# Tuning a nanobody against TusB

The target is TusB, a subunit of a sulfurtransferase complex, from Nitrospirota. The nanobody's site lies at the C-terminal end of the sequence shown, where a helix leads through a short loop into a strand.

Target sequence: MKRILHILKRKDDAGAVEVIRAQAESNEVTVLLIQEAVDLELQGMKAKVVALAEDAKNQKAFHPQIGYKEMLDYILDSETVVTW

Starting nanobody (VHH): QVQLQESGGGLVQAGGSLRLSCAASGNIGSILITGWYRQAPGKERELVASIMSDGITNYADSVKGRFTISRDNAKNTVYLQMNSLKPEDTAVYYCAALIEDPDAGIPNGEVYTFYWGQGTQVTVSS

Predicted starting complex, target first:
């Protein structure tokens, strides 16, 4: 079991979502939504999903929001980071 | 393959300064983040400072205002300038970087893996 962080920047990247979903079945996966992806709703996924508050600005997001410091903590605590 | 090498450690009196260097070599891809960590005897390794590819820096509260991380992309080298050193800064300092693995085989995705240096001793005498 690996700690894997996926950083998703686009809301229309279905291929990325399928890879993330597959990896979450056997790994400890966290998904960080940034840029255009911050208001994406991910359902049916065995992963912790968070959004970067700075990119979400003042709008409500479907997932909990985090700051830059917490984002850094996720990056540095991961064995593997994948960006899309 | 990819190697990280620290240098610049040594013995210094309290109030003094040191500059650590972390040079990356080998067949390296993009670097997402480089961090300096330290570990004192009997303590857990802790993050001291980091710099992201976009230039954003972060510091542990215990070193803010005293330490500065910077990057020279031409030399693939990251520096940690340590000023106003205290005896409690005594530790082995490690650099670590998240470096792209271009052969990871994920279409349209970039995979990053951590690499660690061997460490350099910093000793601050009172």
């Amino acid at each position: 079991m690996k700690r894997i962080l996926h950083i998703l920047k686009r809301k229309d990247d279905a291929g990325a979502v399928e890879v993330i979903r597959a990896q979450a079945e056997s790994n400890e996966v966290t998904v960080l939504l940034i840029q255009e992806a911050v208001d994406l709703e991910l359902q049916g996924m065995k992963a912790k999903v968070v959004a970067l508050a700075e990119d979400a600005k003042n709008q409500k997001a479907f997932h909990p929001q985090i700051g830059y410091k917490e984002m850094l903590d996720y990056i540095l605590d991961s064995e593997t980071v994948v960006t899309w | 393959q990819v190697q990280l090498q620290e240098s610049g450690g040594g013995l210094v009196q309290a109030g003094g300064s040191l500059r650590l260097s972390c040079a990356a070599s080998g067949n390296i891809g993009s670097i997402l983040i480089t961090g300096w960590y330290r570990q004192a005897p009997g303590k857990e390794r802790e993050l001291v400072a980091s710099i992201m590819s976009d230039g954003i820096t972060n510091y542990a509260d215990s070193v803010k205002g005293r330490f500065t991380i910077s990057r020279d992309n031409a030399k693939n080298t990251v520096y940690l300038q340590m000023n106003s050193l205290k005896p409690e800064d005594t530790a082995v300092y490690y650099c670590a970087a998240l470096i792209e693995d271009p052969d990871a085989g994920i279409p349209n995705g970039e995979v990053y893996t951590f690499y660690w240096g061997q460490g350099t001793q910093v000793t601050v005498s009172s």

Numbering is sequential along each chain, with no antibody scheme. The site includes target helix residues from Y68 to D77, loop residues S78 and E79, the strand from T80 to T83, and the terminal W84, along with R3 and Q23. All structures and binding outcomes here are computed rather than measured. Each mutant is compared with the parent sequence, meaning the best design at that point.

## N58W

Binder N58, in CDR2, rests against target L72. For binding to the target, N58W is predicted to be neutral, so the parent sequence stays. The tryptophan reaches target K69 as well as L72, but the extra contact brings no clear benefit in this background.

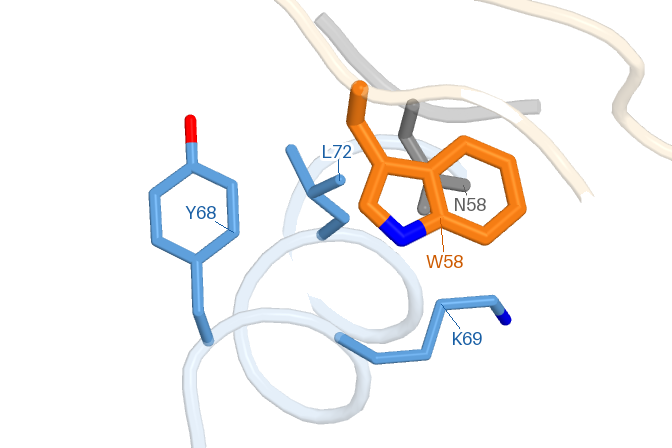
N58W beside target Y68, K69 and L72, with the old side chain gray, the new one orange and target residues blue. Dashes in these pictures mark polar contacts in a single prediction; the discussion ignores those that don't recur across predictions.

## V111S

In CDR3, binder V111 lies against target V82. The likely effect of V111S is that predicted binding gets much weaker. The mutant cannot be placed reliably on the target. Valine is hydrophobic and favors extended backbones, so serine may give up both packing and local shape.

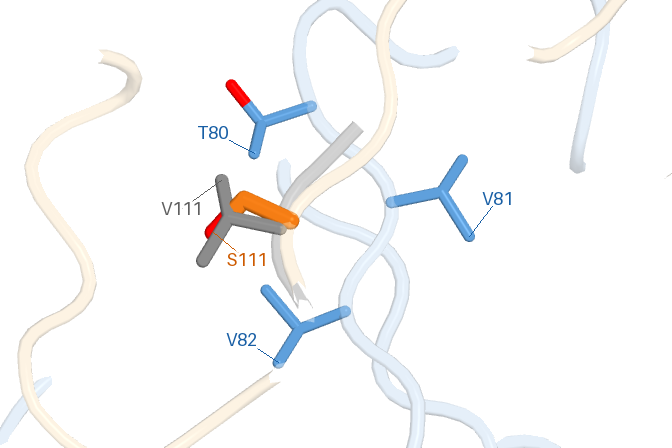
V111S with target T80, V81 and V82.

## Y112F

Binder Y112, also in CDR3, forms a backbone hydrogen bond with target V81 and leans on V81 and T83. Should Y112F be adopted, the target is expected to be held about as tightly, and the tyrosine stays.

Phenylalanine keeps the backbone bond and the T83 contact but loses the packing against V81. Binder Y37 also replaces I33 as a contact for target L76. The hydroxyl appears dispensable.

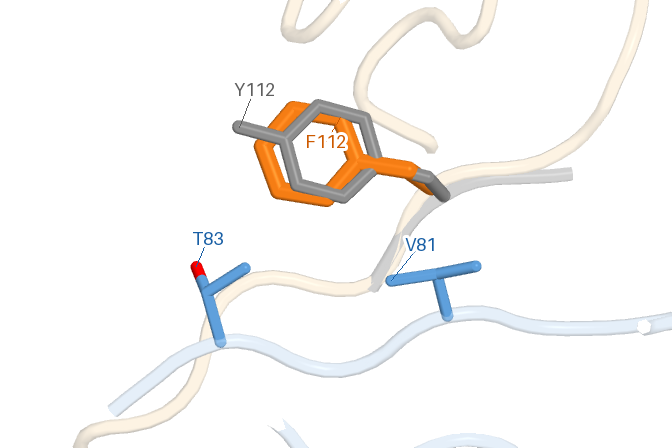
Y112F with target V81 and T83.

## F114L

Binder F114, in CDR3, sits against target L76. The computed binding outlook for F114L is likely neutral, and the change is not kept.

Leucine only grazes target L76, S78 and E79. Elsewhere, binder L98 gains contact with target I75, while binder V111 loses target V82. The aromatic ring seems to contribute little overall.

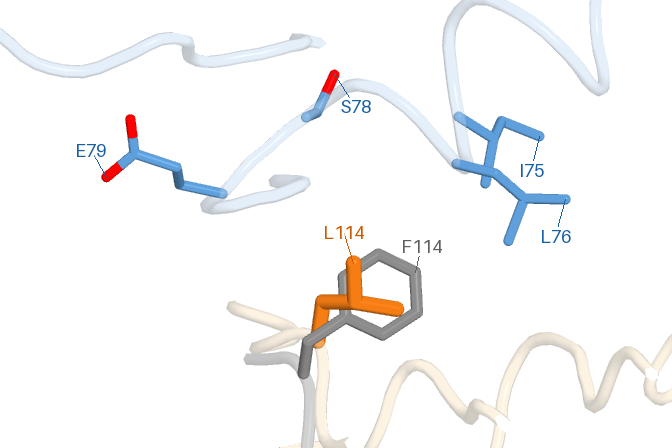
F114L with target I75, L76, S78 and E79.

## L98V

Binder L98, near the start of CDR3, touches target V81. The predicted affinity conferred by L98V trails that of the parent sequence. No dependable bound arrangement emerges, so the explanation is tentative: valine is still hydrophobic, but may be too short to reach the strand.

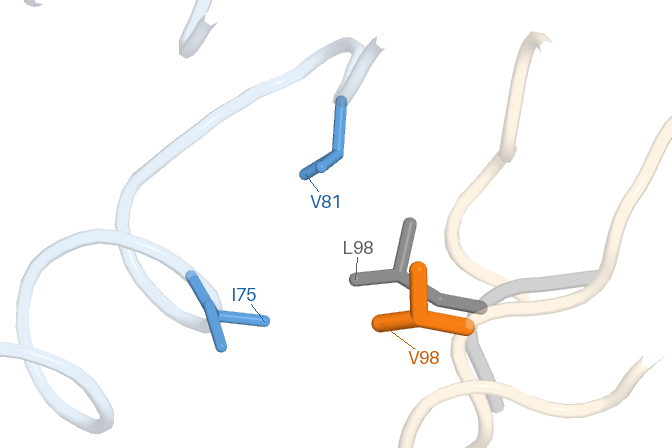
L98V with target I75 and V81.

## I33H

In CDR1, binder I33 meets target L76. For binding to the target, I33H is predicted to be strongly detrimental. The modelled complex is too uncertain to read contacts from. A polar, flat imidazole is plausibly a poor substitute for isoleucine beside this hydrophobic helix face.

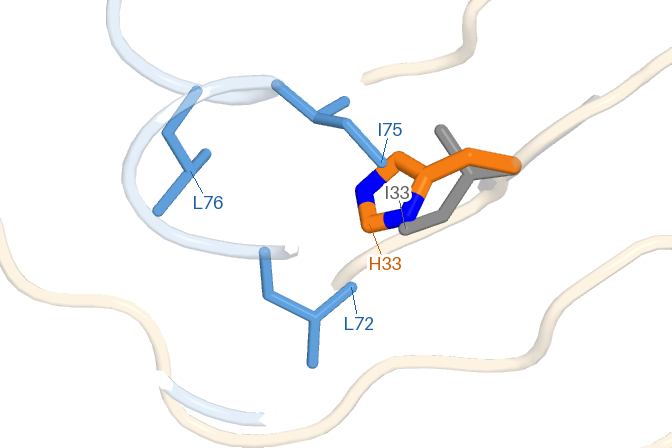
I33H with target L72, I75 and L76.

## E110T

Binder E110, in CDR3, pairs its backbone with that of target T83 and makes a further hydrogen bond to the same residue. The likely effect of E110T is that modelled binding gets much stronger, and the change enters the parent sequence.

Only the backbone bond remains, so the contacts do not explain the gain. One possibility is that beta-branched threonine favors the extended shape needed to pair with the target strand.

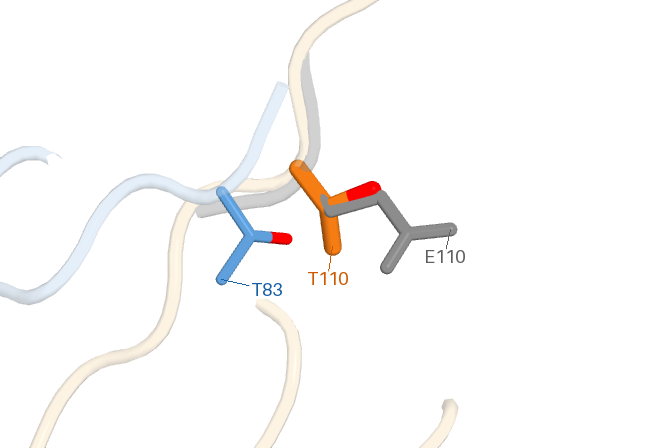
E110T with target T83.

## M52F

In the new parent sequence, binder M52 in CDR2 contacts target L72. Should M52F be adopted, the target is expected to be held more weakly.

The ring touches target M71, L72 and I75, but binder L32 loses target V81 and binder I33 loses target L76. The stiffer side chain may win its own contacts by pushing CDR1 out of place.

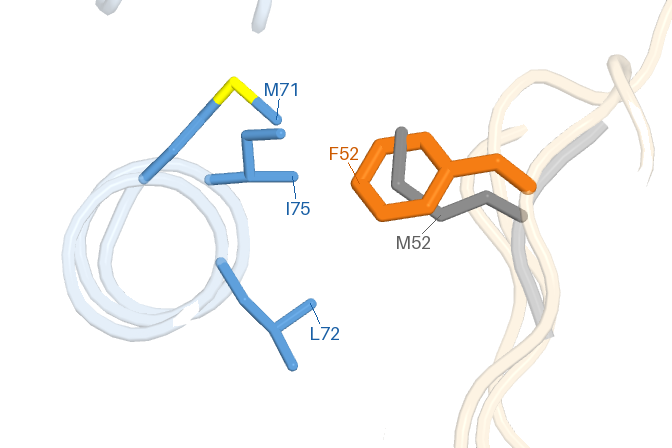
M52F with target M71, L72 and I75.

## Y112M

Binder Y112 still covers target V81 and T83, with its backbone bonded to V81. For Y112M, the computed binding outlook is strongly negative.

Methionine keeps both interactions with V81 but gives up T83. Binder M52 shifts from target L72 to M71, and binder L32 and I33 lose their contacts with target V81 and L76. Since phenylalanine is tolerated in the earlier background, the aromatic ring is probably what matters.

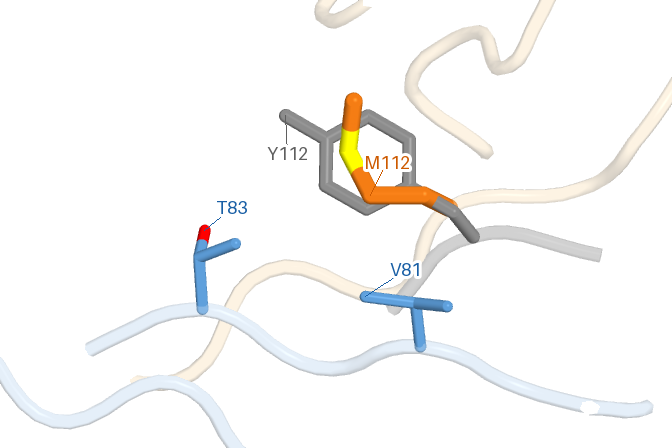
Y112M with target V81 and T83.

## S50D

Binder S50, in CDR2, only brushes target L76. The predicted affinity conferred by S50D falls far below that of the parent sequence.

Aspartate makes glancing contact with target L72 and L76, and binder L32 loses target V81. The likely cost is partly burying a charge beside leucines, which cannot replace the water it sheds.

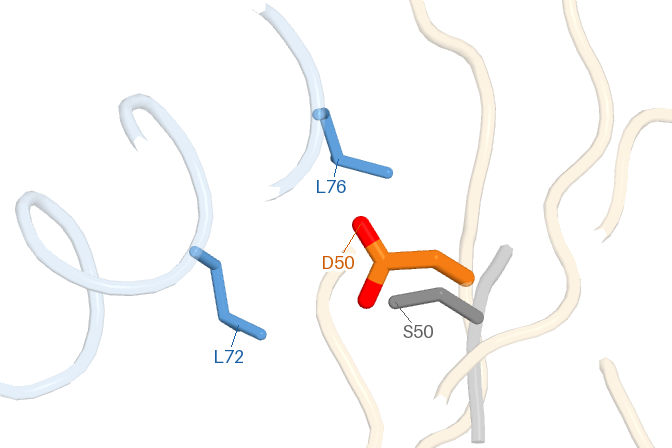
S50D with target L72 and L76.

## T110Q

Binder T110 makes a backbone hydrogen bond with target T83. For binding to the target, T110Q is predicted to be detrimental.

Glutamine keeps that bond and restores the additional one to T83 seen with glutamate. Both long side chains make this bond and both fare worse than threonine, which suggests that backbone preference matters more. Glutamine is uncharged, so charge removal alone is unlikely to explain threonine's advantage.

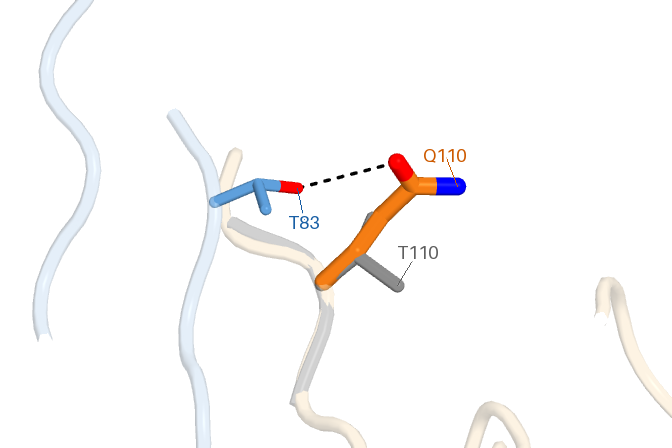
T110Q with target T83.

## Y59L

Binder Y59, in CDR2, has no lasting contact with the target. The likely effect of Y59L is that computed binding gets neither stronger nor weaker, so the tyrosine stays. Leucine does not engage the target either, as expected for a position outside the interface.

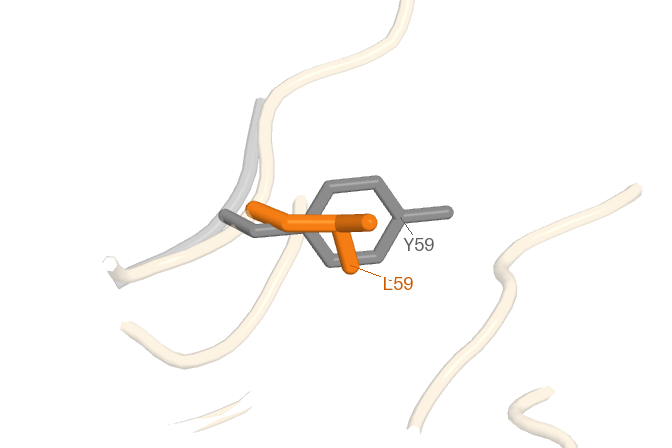
Y59L, with no target residue near enough to draw.

## F114R

Binder F114 rests on target L76, near the end of the helix. Should F114R be adopted, the target is predicted to be held more tightly. It joins E110T in the parent sequence.

Arginine hydrogen bonds to the backbone of target I75, L76 and S78 and lies against L76 and E79, while its own backbone pairs with that of E79. Binder I33 also gains target I75. A helix's C-terminal end exposes carbonyl oxygens, and arginine probably caps them in a way neither phenylalanine nor leucine can.

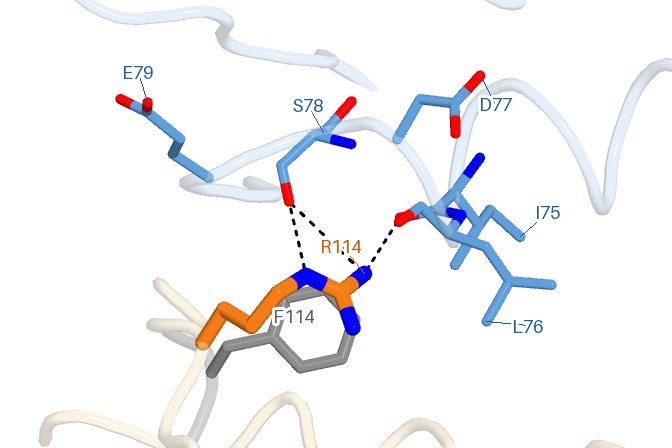
F114R with target I75, L76, D77, S78 and E79.

## N108I

Binder N108, in CDR3, lightly skims target T83 and W84. The modelled binding outlook for N108I is strongly negative.

Isoleucine settles against W84, while binder I33 loses target I75. These small shifts hardly explain so large a drop. Asparagine can adopt turn geometries that isoleucine resists, so the shape of CDR3 may suffer.

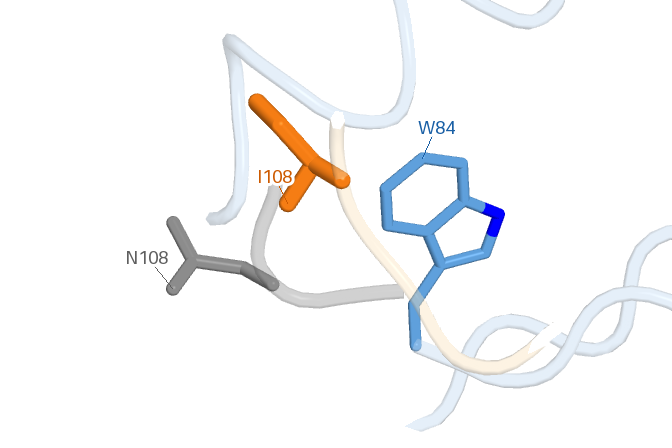
N108I with target W84.

## L32G

In CDR1, binder L32 presses against target V81. The predicted affinity conferred by L32G trails that of the parent sequence.

Glycine makes no persistent contact, and binder I33 and L98 both lose target I75. Removing the side chain probably loosens the surrounding hydrophobic cluster, and glycine may also make the loop more flexible.

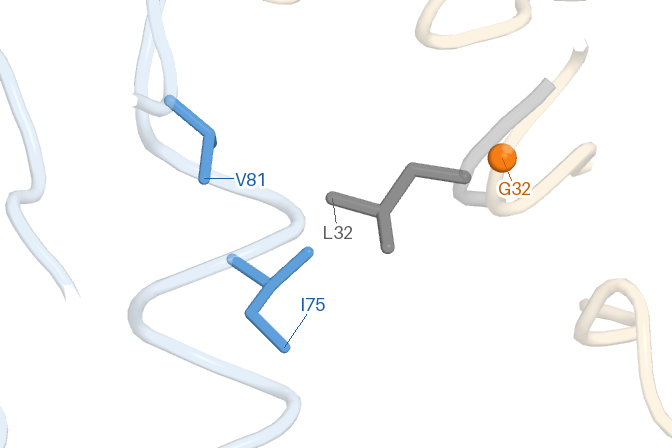
L32G with target I75 and V81.

## N58W with T110 and R114 in place

Binder N58 still touches target L72, now in a parent sequence carrying E110T+F114R. For binding to the target, N58W is predicted to be beneficial here, and it is kept.

Tryptophan spans target Y68, K69 and L72. Binder Y37 and L98 gain target L76, and binder R114 trades its hydrogen bond to the backbone of target I75 for one to D77. Binder I33 loses target I75, and binder V111 loses target V82.

In the starting design, the same change is neutral and lacks the Y68 contact. The intervening changes may seat the nanobody so that the indole can use more of the helix, a reason to revisit neutral changes as a design evolves.

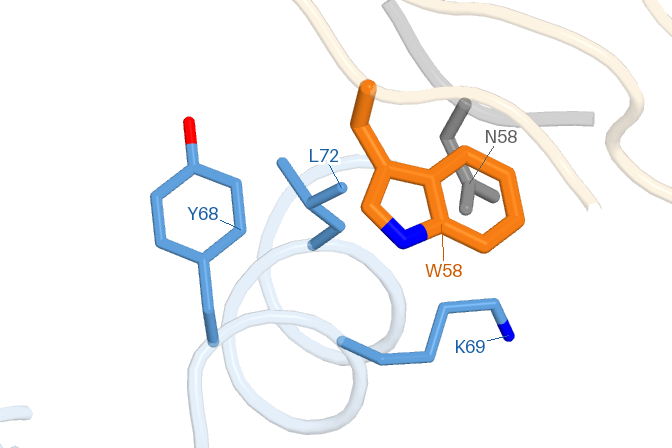
N58W with target Y68, K69 and L72.

## N58W+E110T+F114R and what TusB wants

The best design carries N58W+E110T+F114R. It is predicted to bind far better than the starting nanobody, and its interface is modelled with confidence.

Final sequence: QVQLQESGGGLVQAGGSLRLSCAASGNIGSILITGWYRQAPGKERELVASIMSDGITWYADSVKGRFTISRDNAKNTVYLQMNSLKPEDTAVYYCAALIEDPDAGIPNGTVYTRYWGQGTQVTVSS

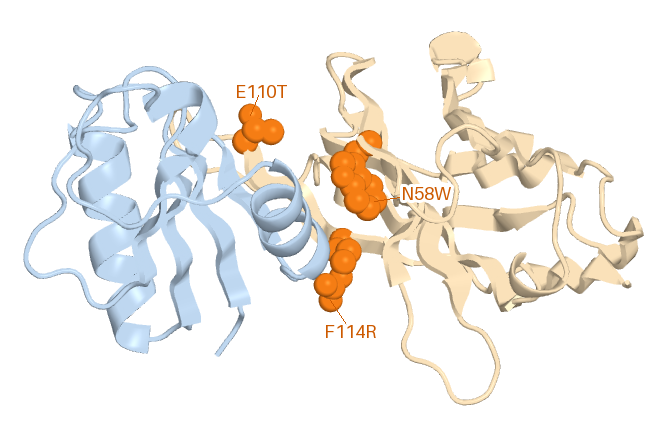
The whole complex, with the target pale blue, the binder pale orange and the side chains of N58W+E110T+F114R as orange spheres.

Along the target strand, the predictions favor a CDR3 that pairs backbone to backbone, through binder 110 with target T83 and binder 112 with target V81. Threonine is preferred over glutamate or glutamine at 110, and an aromatic ring at 112. Binder I106 covers target V82 and W84, though no change tests its importance. Where the helix ends, arginine at binder 114 supplies hydrogen bonds to the target backbone, despite lying near the like charge of target R3.

Against the hydrophobic surface of target L72, I75, L76 and V81, the predictions favor keeping the aliphatic binder residues L32, I33 and L98, with framework Y37 and L47 alongside. With T110 and R114 present, tryptophan at binder 58 extends this coverage to target Y68 and K69.

On the binder, the predictions argue against aspartate at 50, polar replacements for I33 or V111, shortening L32 or L98, and losing the ring at 112. They also disfavor phenylalanine at 52 and isoleucine at 108, even though each adds local packing. Judge a new contact together with what the rest of the interface gives up for it.